User: What chemical problem does this site on the DUF3572 domain-containing protein from Alphaproteobacteria pose for a nanobody?

Target: MLRDRPARMTETEAETLAVRALAFIAGEPEELGQFLALTGIGPESIRAAAGEPAFLVGVLEYMLSNEPLLIAFAAREAIRPTMIAAARHVLDATLPFEG

Starting nanobody: EVQLLESGGGEVQPGGSLRLSCAASGFTSPALFMSWYRQAPGKQREWVSIILSSGAIAYAESVKGRFTISRDNAKNTLYLQMSSLRAEDTAVYYCARLSSSGSGEDSTWIMYWGQGTLVTVKP

In silico complex, binder last:
């Protein structure tokens, strides 16, 4: 019998989940366009976009604010929706302080 | 003109391996990401794997541990190494690239798609 304990998602696991979410969004053209518009990241800034932790946090925040999309992603990829919120929290904690 | 050309599909027995290739040409801007998607008959298209410009990689749970995405920047080519293939992997596999269109201040993000390559895993 395995003993359950509160699992803490690693930064690498959170990054991977955010990238999976991005791939799911990108397969739906309307959602991808809406996400990119909300980030304010234009093609002229492409070099920095995917390399920044804030970009991946934005992906997860978009997913979390769009419940039908969140439910579809979770079901399709066999992950619990709470894991998405956990990933956002983990990645958000890695962002540098403003200031 | 920009182009994505997939190759490497074919028929294979269960447990077999295939390597898909996607040659990119004509792109003048870097990709935010490149990815593989697949569509089985009668089903919605689903993502398989993605590689970001940062090098971050992810896989769909159904292929994790069996498929490996990689990129050869010198050849401008994306790969998908598939192993331990199952009947459920039968699909048309598409290469996709998210890049800017055009030039100047009016450029926008476009998802470019290849025409696909068929992978059939015989039951």
């Amino acid at each position: 019998m395995l003993r359950d304990r509160p699992a803490r998602m690693t930064e690498t696991e959170a990054e991977t989940l955010a990238v999976r979410a991005l791939a799911f969004i990108a397969g739906e053209p309307e959602e991808l366009g809406q996400f990119l518009a909300l980030t304010g990241i234009g093609p002229e800034s492409i070099r920095a976009a995917a390399g920044e932790p804030a970009f991946l946090v934005g992906v997860l925040e978009y997913m979390l604010s769009n419940e039908p999309l969140l439910i579809a992603f979770a079901a399709r990829e066999a992950i619990r929706p709470t894991m998405i919120a956990a990933a956002r929290h983990v990645l958000d904690a890695t962002l540098p302080f403003e200031g | 003109e920009v182009q994505l050309l997939e190759s490497g599909g074919g028929e294979v027995q269960p447990g077999g391996s295939l390597r898909l290739s996607c040659a990119a040409s004509g792109f003048t801007s870097p990709a935010l990401f490149m990815s593989w998607y697949r569509q089985a008959p009668g089903k919605q298209r689903e993502w398989v794997s993605i590689i970001l410009s940062s090098g971050a990689i992810a896989y769909a749970e159904s292929v994790k541990g069996r498929f490996t995405i990689s990129r050869d920047n010198a050849k401008n080519t994306l790969y998908l190494q598939m192993s331990s293939l199952r009947a459920e992997d039968t699909a048309v596999y598409y290469c996709a690239r998210l890049s800017s269109s055009g030039s100047g201040e009016d450029s926008t993000w476009i998802m470019y798609w290849g025409q696909g390559t068929l992978v059939t895993v015989k039951p």

Reply: The site is mostly helical, with an adjoining loop, and mixes nonpolar side chains with arginines and exposed backbone. A binder has to fit that surface while compensating any polar groups it takes away from water. All structures and binding effects here are computed predictions, not experimental findings.

Numbering is sequential along each chain, without an antibody scheme. Each candidate is built on, and compared with, the best design so far, called the parent.

User: Is the F33K candidate predicted to bind more strongly?

Reply: No, it is predicted to bind far more weakly. In the parent, F33 of the binder's CDR1 loop rests against target L22 and A26. With lysine, no reliable binding arrangement emerges, probably because a charge replaces a ring on a nonpolar patch.

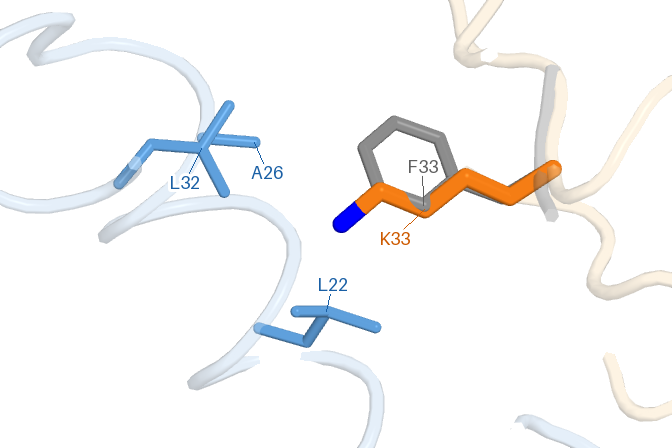
F33K is overlaid on the parent's pose near target L22, A26 and L32, with the old side chain gray, the new one orange and target residues blue. Throughout, dashed lines are the polar contacts of just the one model drawn; some don't hold up in repeat predictions, and the text doesn't count them.

User: How does binding shift, if at all, with S54M?

Reply: Predicted binding shifts sharply downward. Binder S54, in CDR2, only grazes target G51, and the methionine candidate cannot be placed with confidence. There may be too little room for a longer side chain.

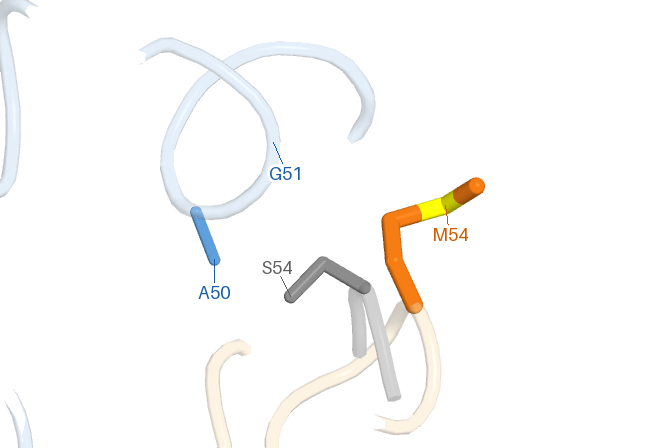
S54M is overlaid on the parent's pose beside target A50 and G51.

User: Does W109Y with M111F bind more tightly or more loosely than the parent?

Reply: Far more loosely, by prediction. In CDR3, binder W109 lies against target L36, G42, P43 and I46 and hydrogen-bonds to the backbone of target I41, while binder M111 meets target A26 and L32. The candidate has no dependable pose. Shrinking one side chain and stiffening the other may spoil the fit, but their effects are not separated here.

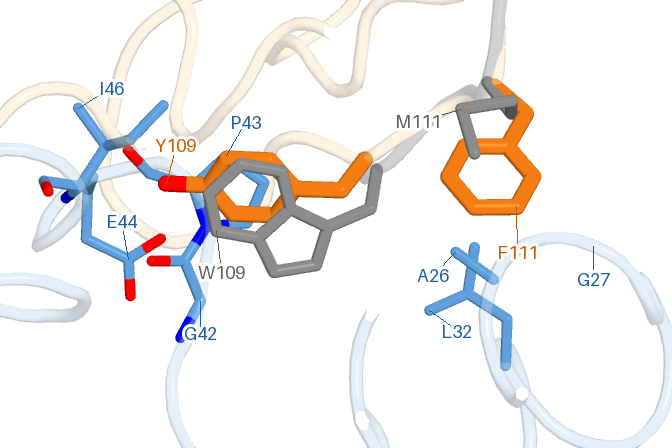
W109Y and M111F are overlaid on the parent's pose, with target residues including A26, L32, P43 and I46.

User: Should I expect F33W with S54I to boost binding?

Reply: No, expect a steep decline. Binder F33 covers target L22 and A26, and binder S54 skims target G51; with both enlarged, the complex becomes uncertain. Crowding is plausible, though either substitution could be responsible.

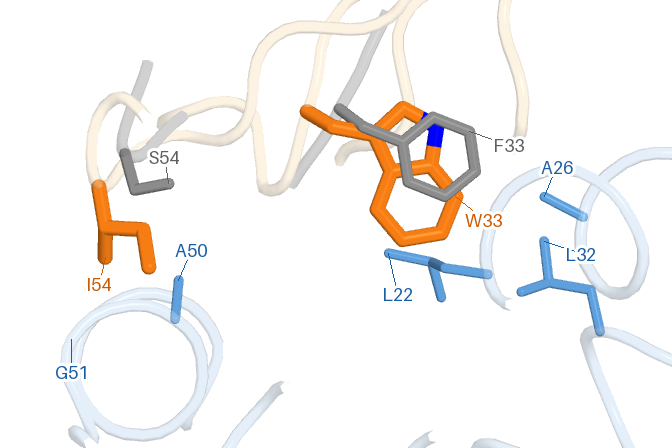
F33W and S54I appear with target L22, A26, L32, A50 and G51.

User: Is A56L predicted to strengthen binding?

Reply: Yes, the modelled binding is stronger. Binder A56, in CDR2, hardly reaches target E15 and V19, whereas leucine settles against V19. The longer side chain likely buries more nonpolar surface. A56L is carried forward.

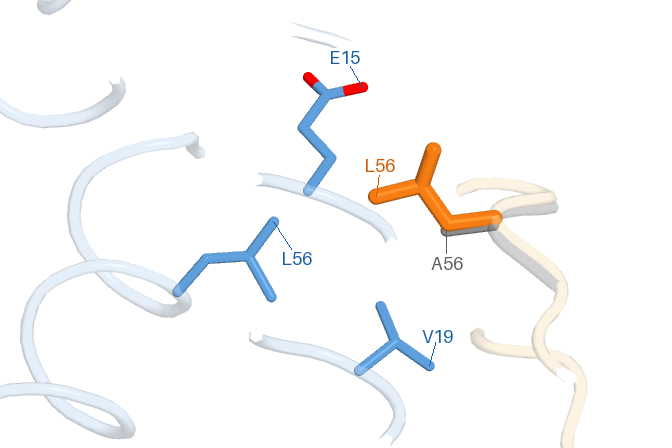
Binder A56L is shown with target E15, V19 and L56.

User: Which way, if any, does binding move with Y59W and E105P?

Reply: It moves upward in the prediction. Binder position 59, in CDR2, only brushes target R20 with either ring, and position 105, in CDR3, has no lasting target contact before or after. The contacts do not explain the gain, and neither substitution can take sole credit. Both join A56L in the parent.

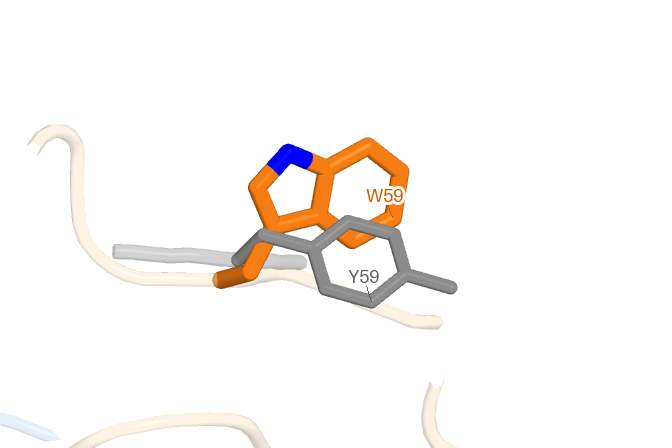
Y59W is shown with no target residue near enough to draw.

User: Does S107E make binding tighter or looser?

Reply: Looser, according to the prediction. Binder S107, in CDR3, lightly touches target P43. Glutamate sits more fully against it and forms a salt bridge with target R47, while the backbone of binder W59 gains a hydrogen bond to target R20. The cost of stripping water from the charge may outweigh these additions.

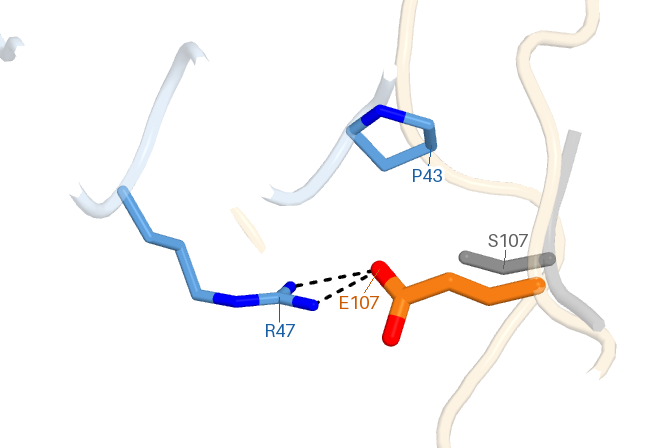
S107E appears beside target P43 and R47.

User: Should I expect a boost from I50D with T108V?

Reply: No, expect a large decline. Binder I50, in CDR2, contacts target A23, and binder T108, in CDR3, grazes target P43. The candidate has no trustworthy placement. A carboxylate facing a nonpolar helix surface is a likely cause, but T108V may contribute.

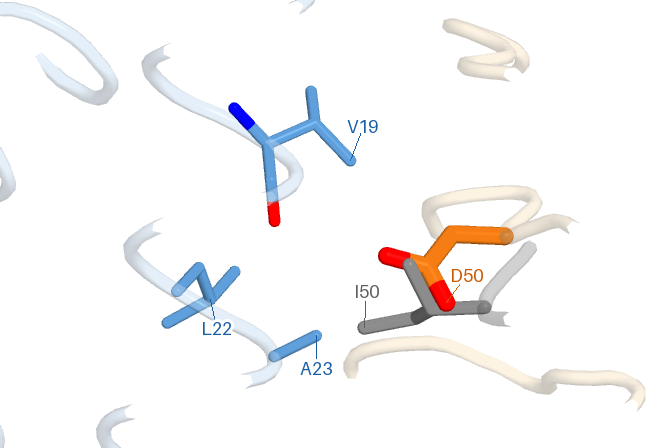
I50D is shown with target V19, L22 and A23.

User: Is W109Y alone predicted to bind more strongly?

Reply: No, it is predicted to bind much more weakly. Tyrosine retains the contact with target I46 but gives up L36, G42, P43 and the hydrogen bond to the I41 backbone. Binder A58 also loses target R20. Tryptophan's broad double ring and its NH donor seem to supply what tyrosine cannot.

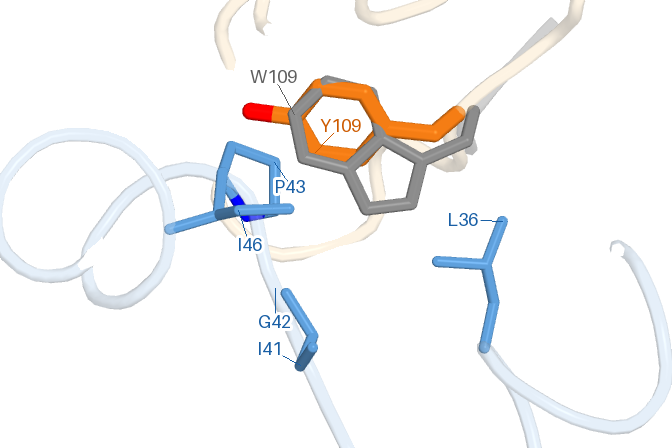
W109Y appears among target L36, I41, G42, P43 and I46.

User: How does binding shift, if at all, with S100V?

Reply: Predicted binding stays about level, so the parent stands. Like serine, valine at this CDR3 position rests on target P43. Elsewhere, binder L32 gains target F55, binder L98 gains target L32, and the binder's W59 backbone hydrogen-bonds to target R20. However, binder framework residue Y37 loses its hydrogen bonds to the backbone of target A23 and G27, and its packing against G27. These changes may offset each other.

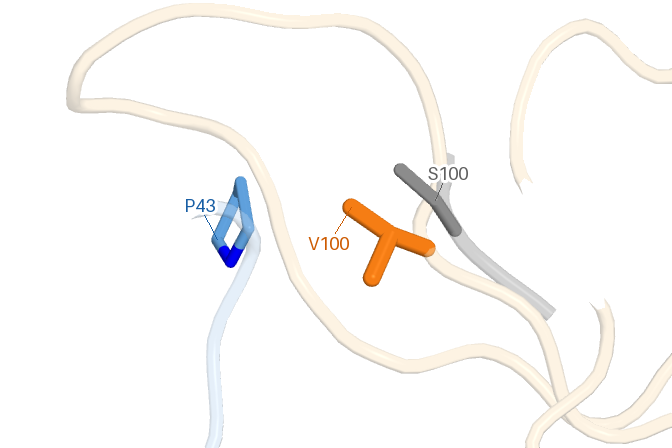
S100V is shown beside target P43.

User: Does S100L bind more tightly or more loosely than the parent?

Reply: More tightly, as modelled. Leucine covers target G42 as well as P43. The gains and losses elsewhere match those with valine, which suggests that leucine's longer reach across the target loop makes the difference. S100L is carried forward.

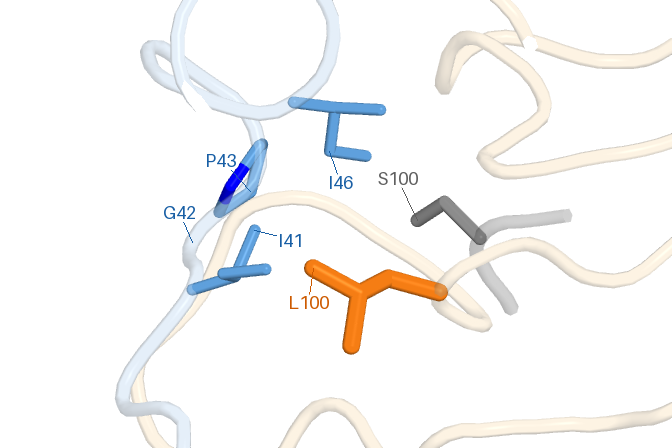
S100L appears with target I41, G42, P43 and I46.

User: Should I expect L98I with W109K to boost binding?

Reply: No, expect a severe drop. In this parent's CDR3, L98 meets target L32 and L36, and W109 meets target L36, I41 and I46. No convincing complex emerges for the candidate. Lysine probably suits that nonpolar surface poorly, though the altered branching at 98 could also matter.

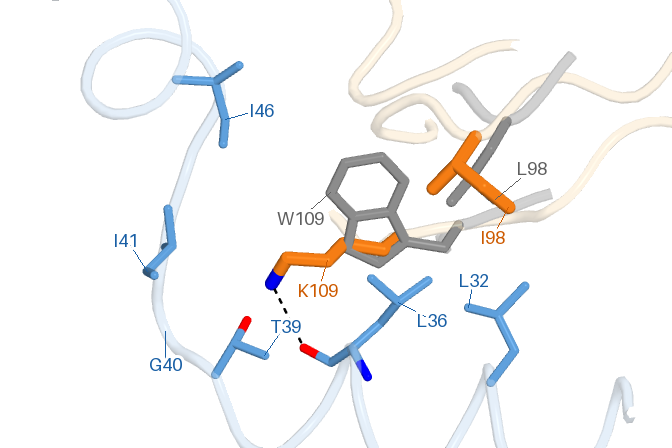
L98I and W109K are shown with target residues including L32, L36, I41 and I46.

User: Is the I110V candidate predicted to bind more strongly?

Reply: No, its computed binding is weaker. Neither residue at this CDR3 position keeps a steady hold on the target, so contacts offer no explanation. Isoleucine might help support the binder's own loop.

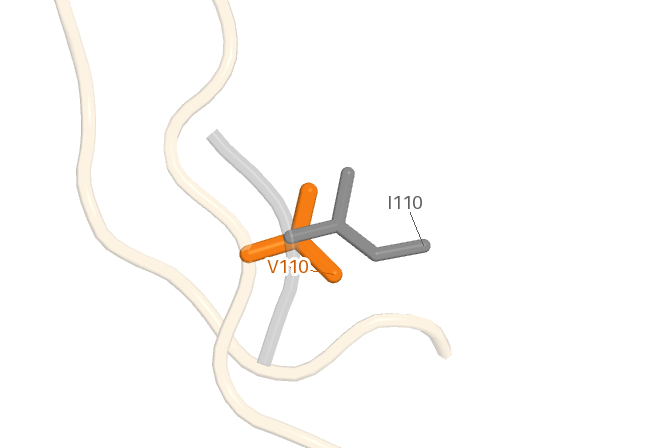
I110V is shown with no target residue within drawing range.

User: What happens to binding with W109T?

Reply: It is predicted to fall steeply. Of target L36, I41 and I46, threonine reaches only L36. Binder P30, L52 and L98 also lose target I46, L22 and L36, respectively, although binder Y37 regains its contacts with target A23 and G27. Threonine seems too small to span the surface that tryptophan covers.

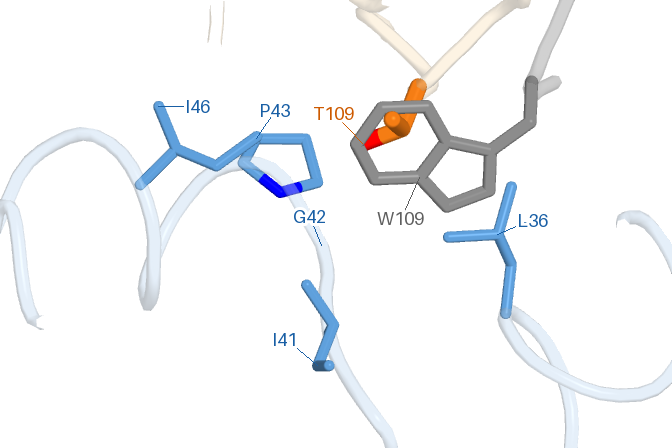
W109T appears with target L36, I41, G42, P43 and I46.

User: Is binding tighter or looser with A31I?

Reply: Much looser, in the prediction. Binder A31, in CDR1, just brushes target I46; isoleucine makes no persistent target contact, while binder M111 gains target A26. These small changes do not account for so large a loss.

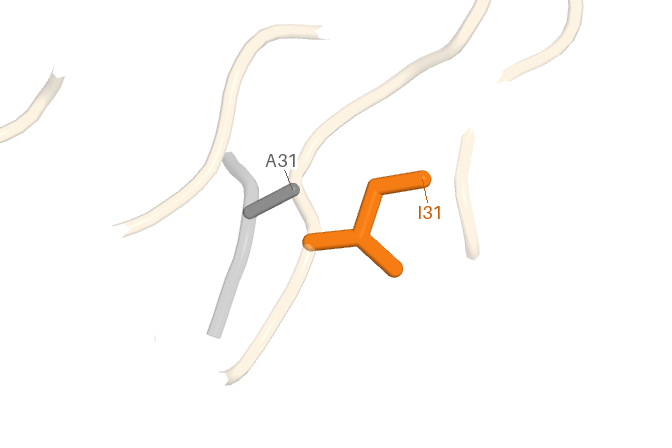
A31I is shown with no target residue close enough to include.

User: Should I expect A31W to boost binding?

Reply: No, expect a decline. Like alanine, tryptophan only skims target I46. Binder Y37 regains a hydrogen bond to the target A23 backbone and contact with G27, and binder W47 hydrogen-bonds to target E77. Meanwhile, binder W59 loses its bond to target R20, and binder L100 loses target G42. Both substitutions at 31 may disturb CDR1, but size alone is no explanation, since the smaller isoleucine fares worse.

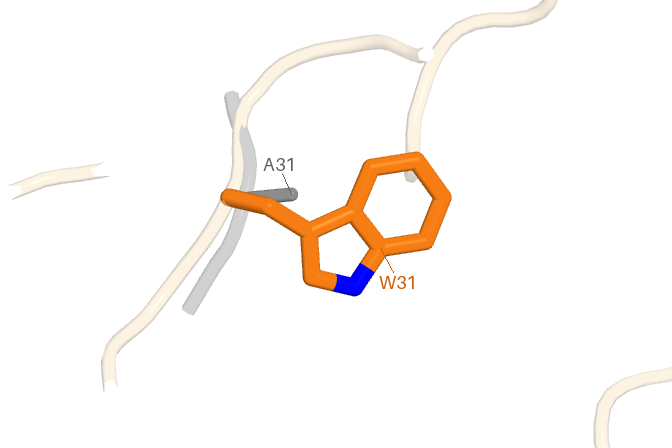
A31W appears without target residues, none being near enough to draw.

User: Is L100Q predicted to strengthen binding?

Reply: No, predicted binding is far weaker. Binder L100 lies against target G42 and P43, whereas glutamine merely grazes them and I46. Binder W59 loses its hydrogen bond to target R20, though binder Y37 recovers its contacts with target A23 and G27. Length apparently helps here only with a nonpolar end that fits.

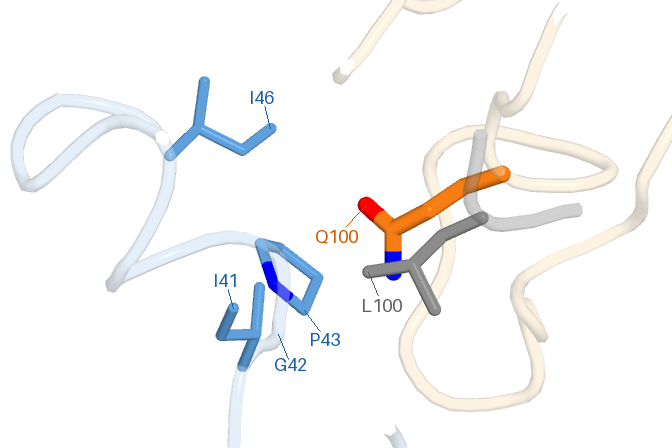
L100Q is shown with target I41, G42, P43 and I46.

User: Does binding shift with S103D?

Reply: No appreciable shift is predicted. Serine and aspartate at this CDR3 position both have only glancing contact with target P43, so the charge probably stays in water. The parent is unchanged.

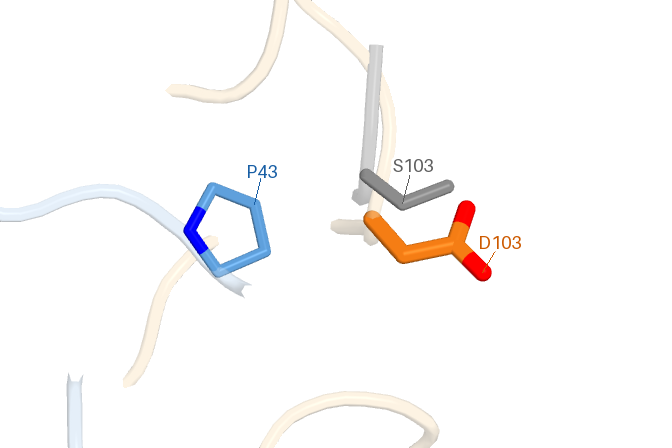
S103D appears near target P43.

User: Which design is best overall?

Reply: The one carrying A56L, Y59W, S100L and E105P. It is predicted to bind far better than the start, with a confidently modelled interface.

Final nanobody: EVQLLESGGGEVQPGGSLRLSCAASGFTSPALFMSWYRQAPGKQREWVSIILSSGLIAWAESVKGRFTISRDNAKNTLYLQMSSLRAEDTAVYYCARLSLSGSGPDSTWIMYWGQGTLVTVKP

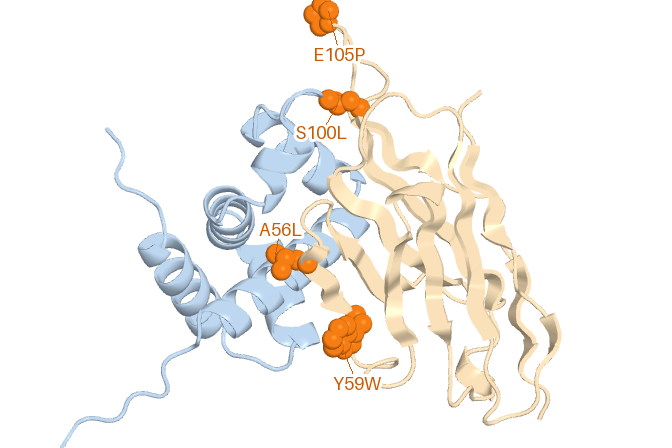
The whole final complex shows the target in pale blue and the binder in pale orange, with side chains that differ from the start as orange spheres.

User: What does this target want from a binder?

Reply: The predictions favor closely fitted nonpolar side chains. In CDR3, that means tryptophan at 109 over target L36, I41 and I46, leucine at 100 over target G42 and P43, and the retained leucine at 98 against target L32 and L36.

Along the target helix from V19 to A26, they favor leucine at binder 56, alongside the binder's aromatic F33 and W47 and aliphatic I50, L52 and A58. Binder P30 and L32 between them cover target I46, A50 and F55, and the binder's W59 backbone hydrogen-bonds to target R20. Several of these positions are never varied alone, and Y59W and E105P are supported only as a pair.

The predictions also favor keeping binder A31 and S54 small and retaining I110, despite its lack of steady target contact. They argue against shrinking W109, putting glutamine at 100, or placing charges against the nonpolar patches. An added salt bridge, as with S107E, does not by itself mean stronger predicted binding.